# Substitutions in a minibinder against flavodoxin

The target is flavodoxin: MSKVAVVFWSASGNTAAMATAIGDAAASNGAEVEYLAPADFSSAKVGDYDAIAFGCPAMGAEVLEEVEFEPMFTEVEGSLKGKKIGLFGSYGWGDGQWMRDWQERAIASGANLVMDGVMANYTPDETALGECASLGAALAQ

The starting binder is: NHLLAELARKAKLLSRMVKRFPTLAKKYEEEKAAGRVDPDIEKSFLDIEKNVNKAIAGGQSVEFLTDTLKSIFILLDILQ

Backbone model:
Amino acid sequence: MSKVAVVFWSASGNTAAMATAIGDAAASNGAEVEYLAPADFSSAKVGDYDAIAFGCPAMGAEVLEEVEFEPMFTEVEGSLKGKKIGLFGSYGWGDGQWMRDWQERAIASGANLVMDGVMANYTPDETALGECASLGAALAQ
Amino acid sequence: NHLLAELARKAKLLSRMVKRFPTLAKKYEEEKAAGRVDPDIEKSFLDIEKNVNKAIAGGQSVEFLTDTLKSIFILLDILQ
Repeated sequence: MSKVAVVFWSASGNTAAMATAIGDAAASNGAEVEYLAPADFSSAKVGDYDAIAFGCPAMGAEVLEEVEFEPMFTEVEGSLKGKKIGLFGSYGWGDGQWMRDWQERAIASGANLVMDGVMANYTPDETALGECASLGAALAQ
Repeated sequence: NHLLAELARKAKLLSRMVKRFPTLAKKYEEEKAAGRVDPDIEKSFLDIEKNVNKAIAGGQSVEFLTDTLKSIFILLDILQ
């Protein structure tokens, strides 16, 4: 049974809704799922999971959230070589540049990015939630 | 040393705050012009603005600076 961590930051709830859809799909595919805030995750925990989903919304400035999420991701990215991961988050009026930059970072770290990062514009619609389910199923493999 | 590390942390937090608060202010004014700002959002923004001004004036703890920057990101996500 694979073990999947869903590590995310959300204030509006949009990215949290995506996290739930990912975790539900991973669990439906036989994974043990744990949800963690950025403060509860670190490089020391990377080896505890077979796969990790990382979630952070675009913050209007096309950066990751800089108090909790960015410090966590900076600290763990050196430990992601070969690790099965997925990226997700919601955005407003941008065009997804934060996710493109974030994917480049993840790939450069040597992580196994299982699919393109999953994006939702504002509140996730059925299409975005379906992509979240696909990500969750892929991470459970 | 401890004092230098604390000064470096404060400088980093202030630098991020100076970059991010104008972004929040722009989004807030756009939402206000569109009629989408309720009294709770307005109070949150005004409190953040006051705390940013205190932070720039100096003499605030690392905890205060951290909390202020965190509140900026929370409101940025809520307005998006």

All structures and binding outcomes here come from computed models of the complex, not from measurement.

## Candidate 1: K70Y

Binding after K70Y is predicted to be much weaker. In the parent sequence, the best design so far, K70 on helix 3 lies against target V67 and forms a salt bridge with target E68. Tyrosine replaces that charge with a bulky ring, and either change could be responsible, but the variant cannot be placed reliably on the target.

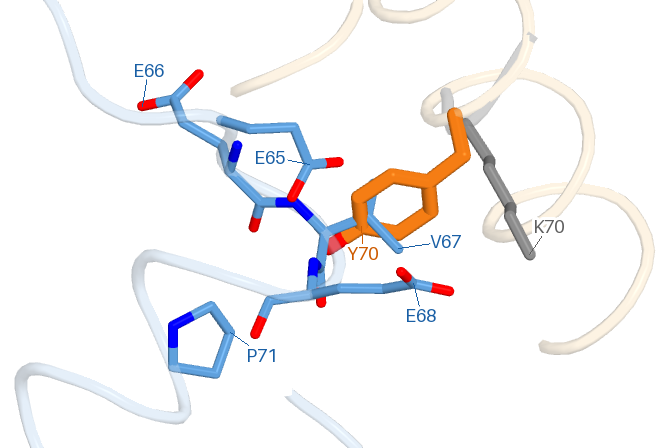
K70Y laid onto the parent's pose near target E65, E66, V67 and E68, with the old side chain gray, the new one orange and target residues blue. The close-ups each come from a single predicted structure, whose polar contacts are dashed; the discussion ignores those that don't recur across predictions.

## Candidate 2: K27R

The models flag K27R as probably much tighter than the parent sequence. Both side chains reach from helix 1 to target W93, and the flat guanidinium of arginine may suit the indole better. Binder T23 also gains contact with target G60, and binder F73 with target V67. K27R is carried forward.

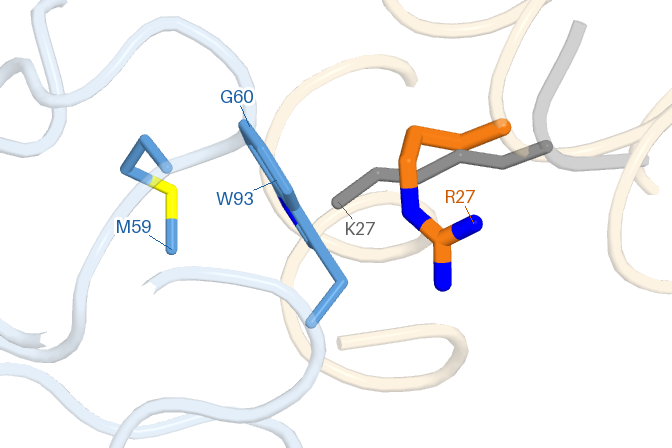
K27R beside target M59, G60 and W93.

## Candidate 3: D77G

For D77G, predicted affinity is far lower than that of the parent sequence. D77, on helix 3, nestles among target W9, A11, S12, P57 and M59, hydrogen bonding to the backbone of A11 and S12 and to the S12 hydroxyl. Glycine has no side chain to make these bonds, which probably explains why no dependable binding mode emerges.

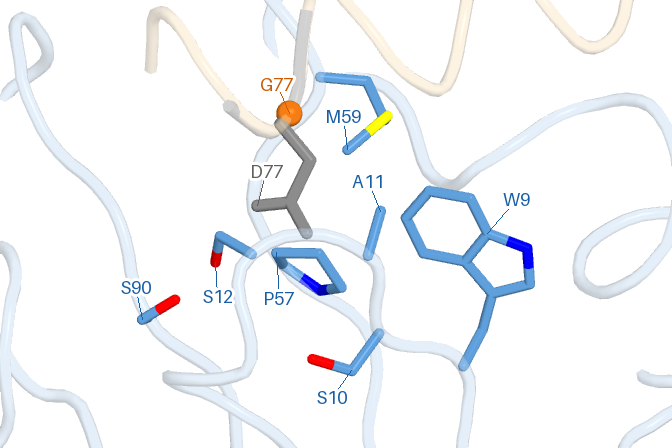
D77G overlaid on the parent's pose, with target W9, A11, S12 and P57.

## Candidate 4: D77E

D77E, placed in the parent sequence, shifts predicted binding sharply for the worse. Glutamate keeps the hydrogen bonds to target A11 and S12 but loses contact with target W9. Binder F73 leaves target V67, and binder Q80 trades target Y122 for G92. The extra methylene seems to preserve the bonds at the expense of the surrounding fit.

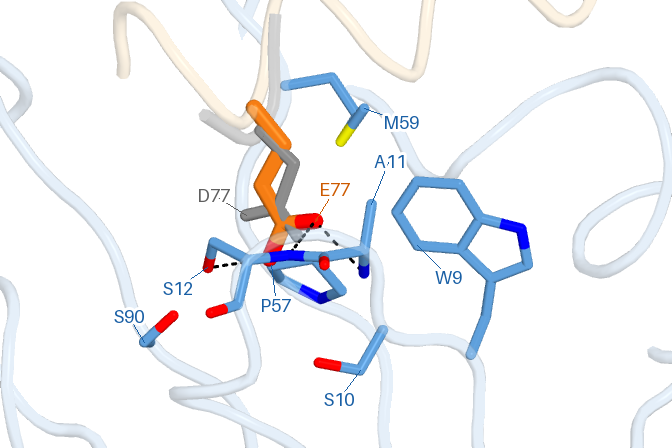
D77E among target W9, A11, S12, P57 and M59.

## Candidate 5: I74V, L76T, D77N and Q80I

The variant with I74V, L76T, D77N and Q80I shows far poorer predicted binding. In the parent sequence, I74 touches target A11 and L76 grazes target M59. Q80, just beyond helix 3, hydrogen bonds to target N14 and S90, as an isoleucine side chain cannot. With the D77 charge also gone and no trustworthy model of the complex, the blame cannot be divided.

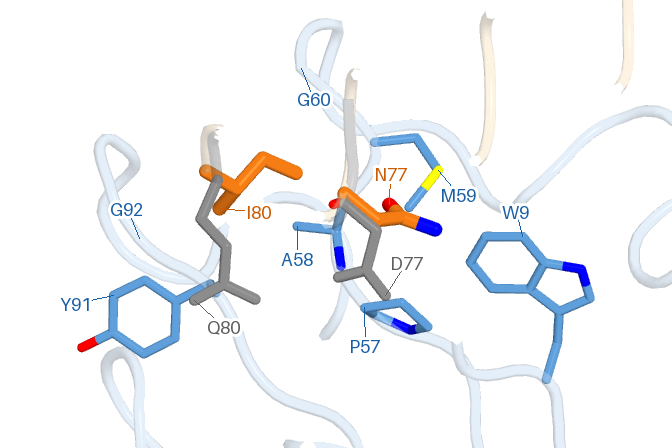
D77N and Q80I superimposed on the parent's pose near target W9, P57, M59, Y91 and G92.

## Candidate 6: R16H

Binding after R16H is expected to be much weaker. R16 on helix 1 rests against target E66 and forms a salt bridge with it, whereas histidine makes only a hydrogen bond to that glutamate. The ion pair and the packing disappear together, so this candidate cannot tell us which matters.

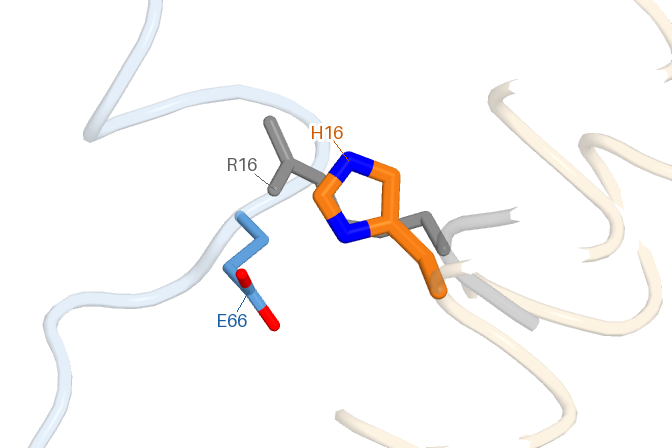
R16H opposite target E66.

## Candidate 7: R16E, K70T, L76A and D77N

The set R16E, K70T, L76A and D77N is flagged in the models as probably far looser than the parent sequence. It puts an acid opposite target E66, removes the lysine that pairs with target E68, shortens the side chain near target M59 and neutralizes binder D77. Any of these could contribute, and the binder's placement is too uncertain to separate them.

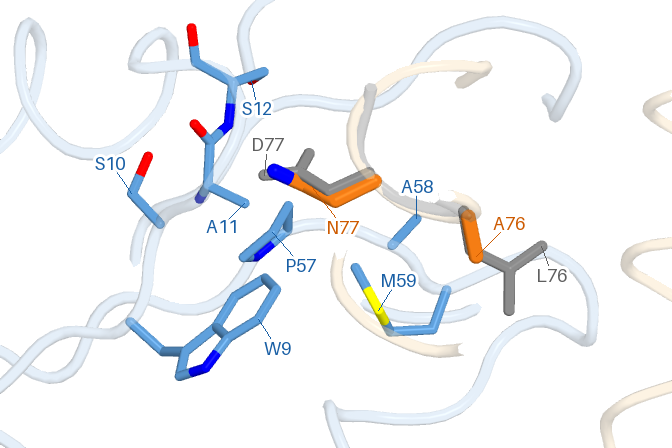
D77N and L76A laid onto the parent's pose beside target W9, A11, S12 and M59.

## Candidate 8: D77N

With D77N alone, computed affinity falls far below that of the parent sequence, and no convincing complex is found. Asparagine is nearly the size of aspartate, but it is neutral and swaps an acceptor oxygen for a donor group. Taken with D77G and D77E, this suggests that the target loop at A11 and S12 needs both a negative charge and a short reach.

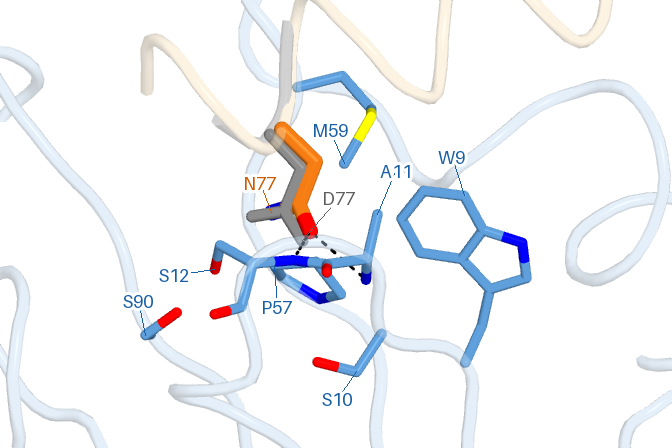
D77N with target W9, S10, A11 and S12.

## Candidate 9: R27N

Putting R27N into the parent sequence causes a large unfavorable shift in predicted binding. Arginine lies against target W93, while the asparagine variant has no well-defined position on the target. A short, neutral amide probably cannot engage the indole as lysine and arginine do.

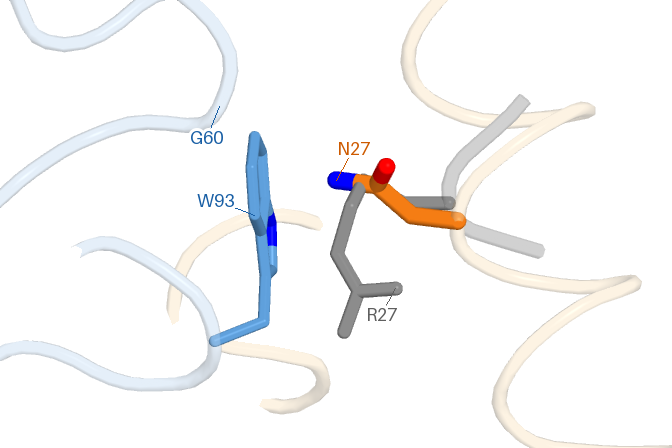
R27N near target G60 and W93.

## Candidate 10: M17I, K70R, L76M and L79M

The variant carrying M17I, K70R, L76M and L79M shows much poorer modelled binding. Binder M17 and L79 have no consistent target contact in the parent sequence, L76 only brushes target M59, and K70R preserves the charge facing target E68. The old contacts do not explain the loss, and the model is too uncertain to supply new ones.

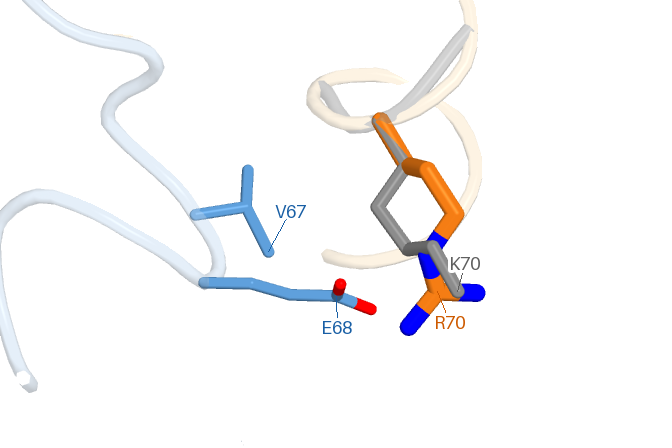
K70R overlaid on the parent's pose next to target V67 and E68.

## Candidate 11: L4S, R20Y, L76F and D77S

Binding after L4S, R20Y, L76F and D77S is predicted to be far weaker, with no reliable docking. Binder L4 makes no lasting target contact, but R20 on helix 1 meets target V63 and forms a salt bridge with target E66. Losing the D77 carboxylate could be enough, although the new rings at binder positions 20 and 76 may contribute.

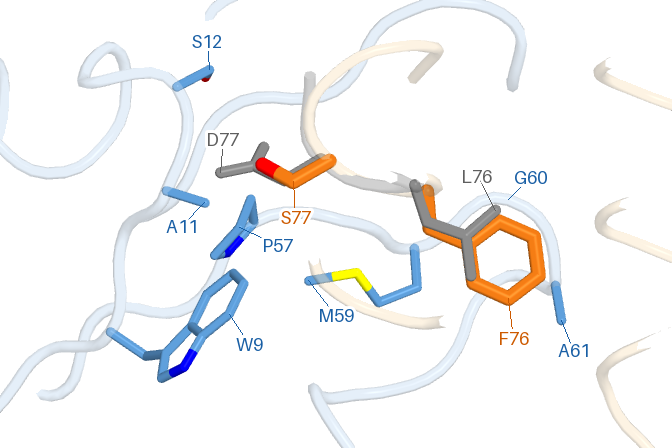
D77S and L76F with target W9, A11, S12, M59 and G60.

## Candidate 12: R16L

R16L comes out of the models as probably tighter than the parent sequence. Leucine gives up the salt bridge but stays against target E66, and binder K70 gains packing with target E68. The charge at binder position 16 thus looks dispensable. What arginine and leucine share, and histidine lacks here, is close packing with E66, plausibly along its methylenes. R16L joins K27R in the parent sequence.

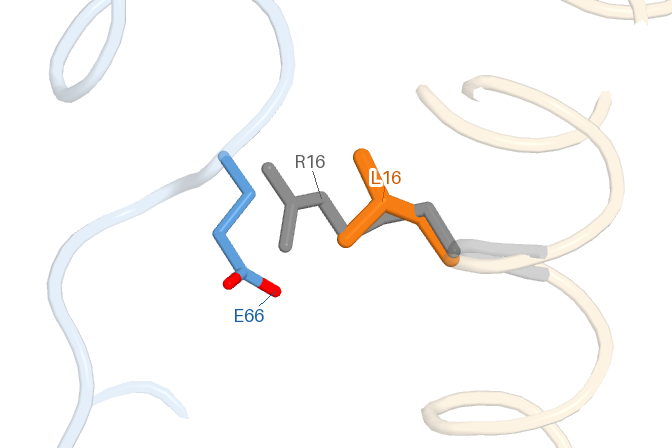
R16L beside target E66.

## Candidate 13: L16F, R20V, R27E and D77K

For L16F, R20V, R27E and D77K together, predicted affinity is far below that of the parent sequence. Charges are reversed next to target W93 and the target's A11–S12 loop, while target E66 loses its salt bridge to binder R20 and faces a larger residue at binder position 16. No credible complex results. Earlier candidates make the reversals likely culprits, but neither is isolated.

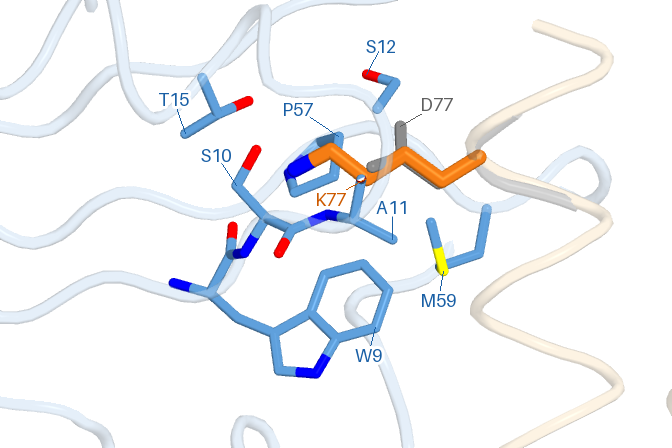
D77K superimposed on the parent's pose among target W9, A11, S12 and T15.

## Candidate 14: T23I

T23I, placed in the parent sequence, leaves predicted binding about where it was. T23 on helix 1 touches target G60, and isoleucine extends that contact to target A61. The added nonpolar surface apparently brings little, and threonine stays.

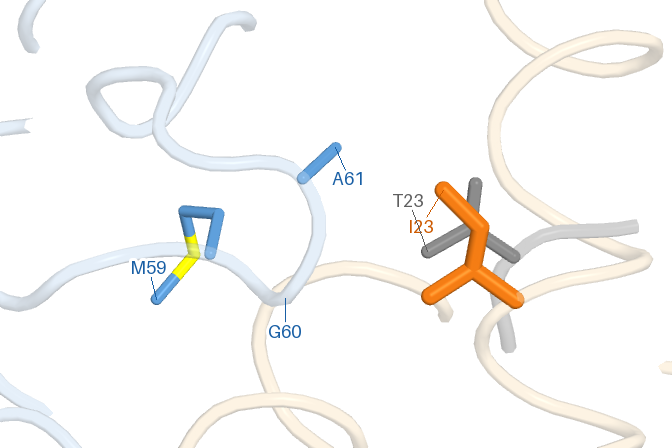
T23I alongside target M59, G60 and A61.

## Candidate 15: R20Y

The R20Y variant shows much poorer computed binding. Tyrosine spreads over target A61, V63 and E66, replacing the salt bridge to E66 with a hydrogen bond. Meanwhile, the main-chain hydrogen bond between binder Q80 and target W93 is lost. The long aromatic side chain may disturb how the binder sits, despite its broader local contact.

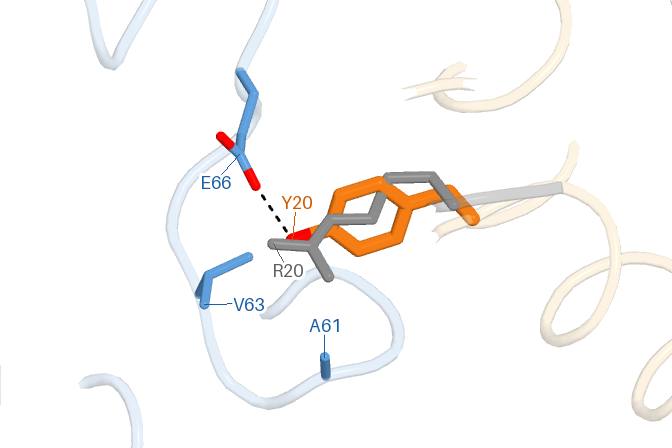
R20Y with target A61, V63 and E66.

## Candidate 16: K19F, R20H, K70R and L76H

Binding after K19F, R20H, K70R and L76H is predicted to be stronger. On helix 1, F19 reaches target A61 where lysine had no stable contact, and H20 hydrogen bonds to target E66 in place of the salt bridge. On helix 3, R70 keeps the ion pair with target E68. Binder H76 lies against target M59 and W93 and hydrogen bonds to the target G60 backbone, where leucine merely skimmed M59.

Binder Q80 also exchanges its hydrogen bond to target S90 for bonds to the backbone of target A58 and G92, while binder T23 and D77 lose touch with target G60 and M59, respectively. The new contacts of F19 and H76 are plausible sources of the gain, but no candidate isolates any of the four substitutions. All are kept.

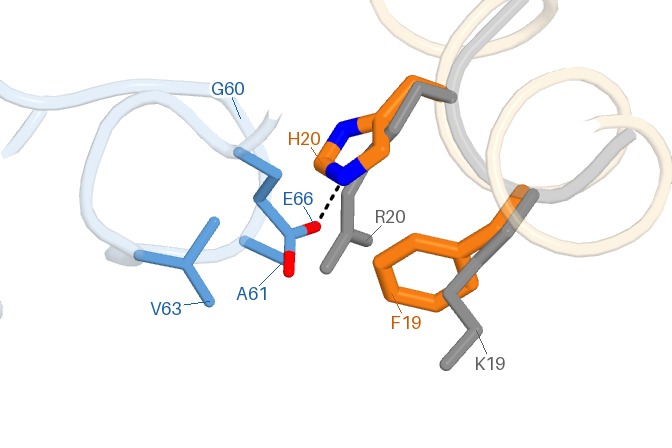
R20H and K19F near target G60, A61, V63 and E66.

## The design with R16L, K19F, R20H, K27R, K70R and L76H

Candidate 16 is the best of the series, with a confidently modelled interface and far better predicted binding than the starting design.

Its sequence is: NHLLAELARKAKLLSLMVFHFPTLAKRYEEEKAAGRVDPDIEKSFLDIEKNVNKAIAGGQSVEFLTDTLRSIFILHDILQ

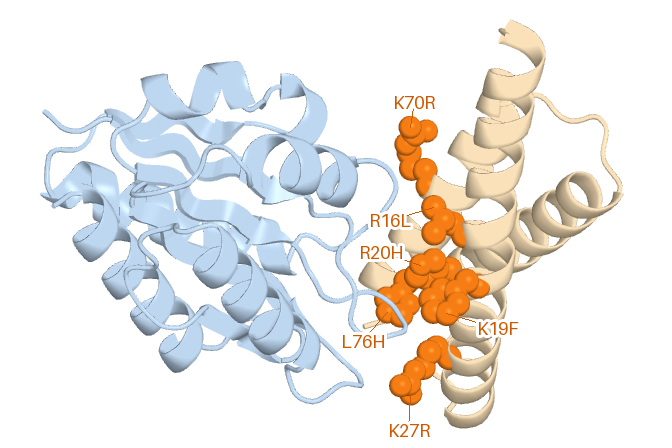
The whole final complex, with the target pale blue, the binder pale orange and the side chains that differ from the start as orange spheres.

## What flavodoxin wants from a binder

The predictions most clearly favor aspartate at binder position 77, hydrogen bonded to target A11 and S12. Removing, lengthening or neutralizing that side chain each carries a large penalty. Against target W93 they favor arginine at binder position 27, well ahead of lysine or asparagine. At binder position 16 they favor leucine lying against target E66 over a salt-bridging arginine, and strongly disfavor histidine.

Binder position 70 is lysine or arginine, paired with target E68, in every favored design. Tyrosine is best avoided both there and at binder position 20, where the favored designs offer arginine or histidine to target E66. Binder F19, H20, R70 and H76 are supported only as a group. Binder F73, which lies across target W9, M59 and E65 to V67, and binder Q80, beside target Y91 to W93, also look important in the models, though neither is tested by a single substitution.

Extra contact alone does not improve predicted binding, as T23I and R20Y show. The models favor side chains whose length and chemistry suit their own patch of the target while leaving the neighboring interactions well seated.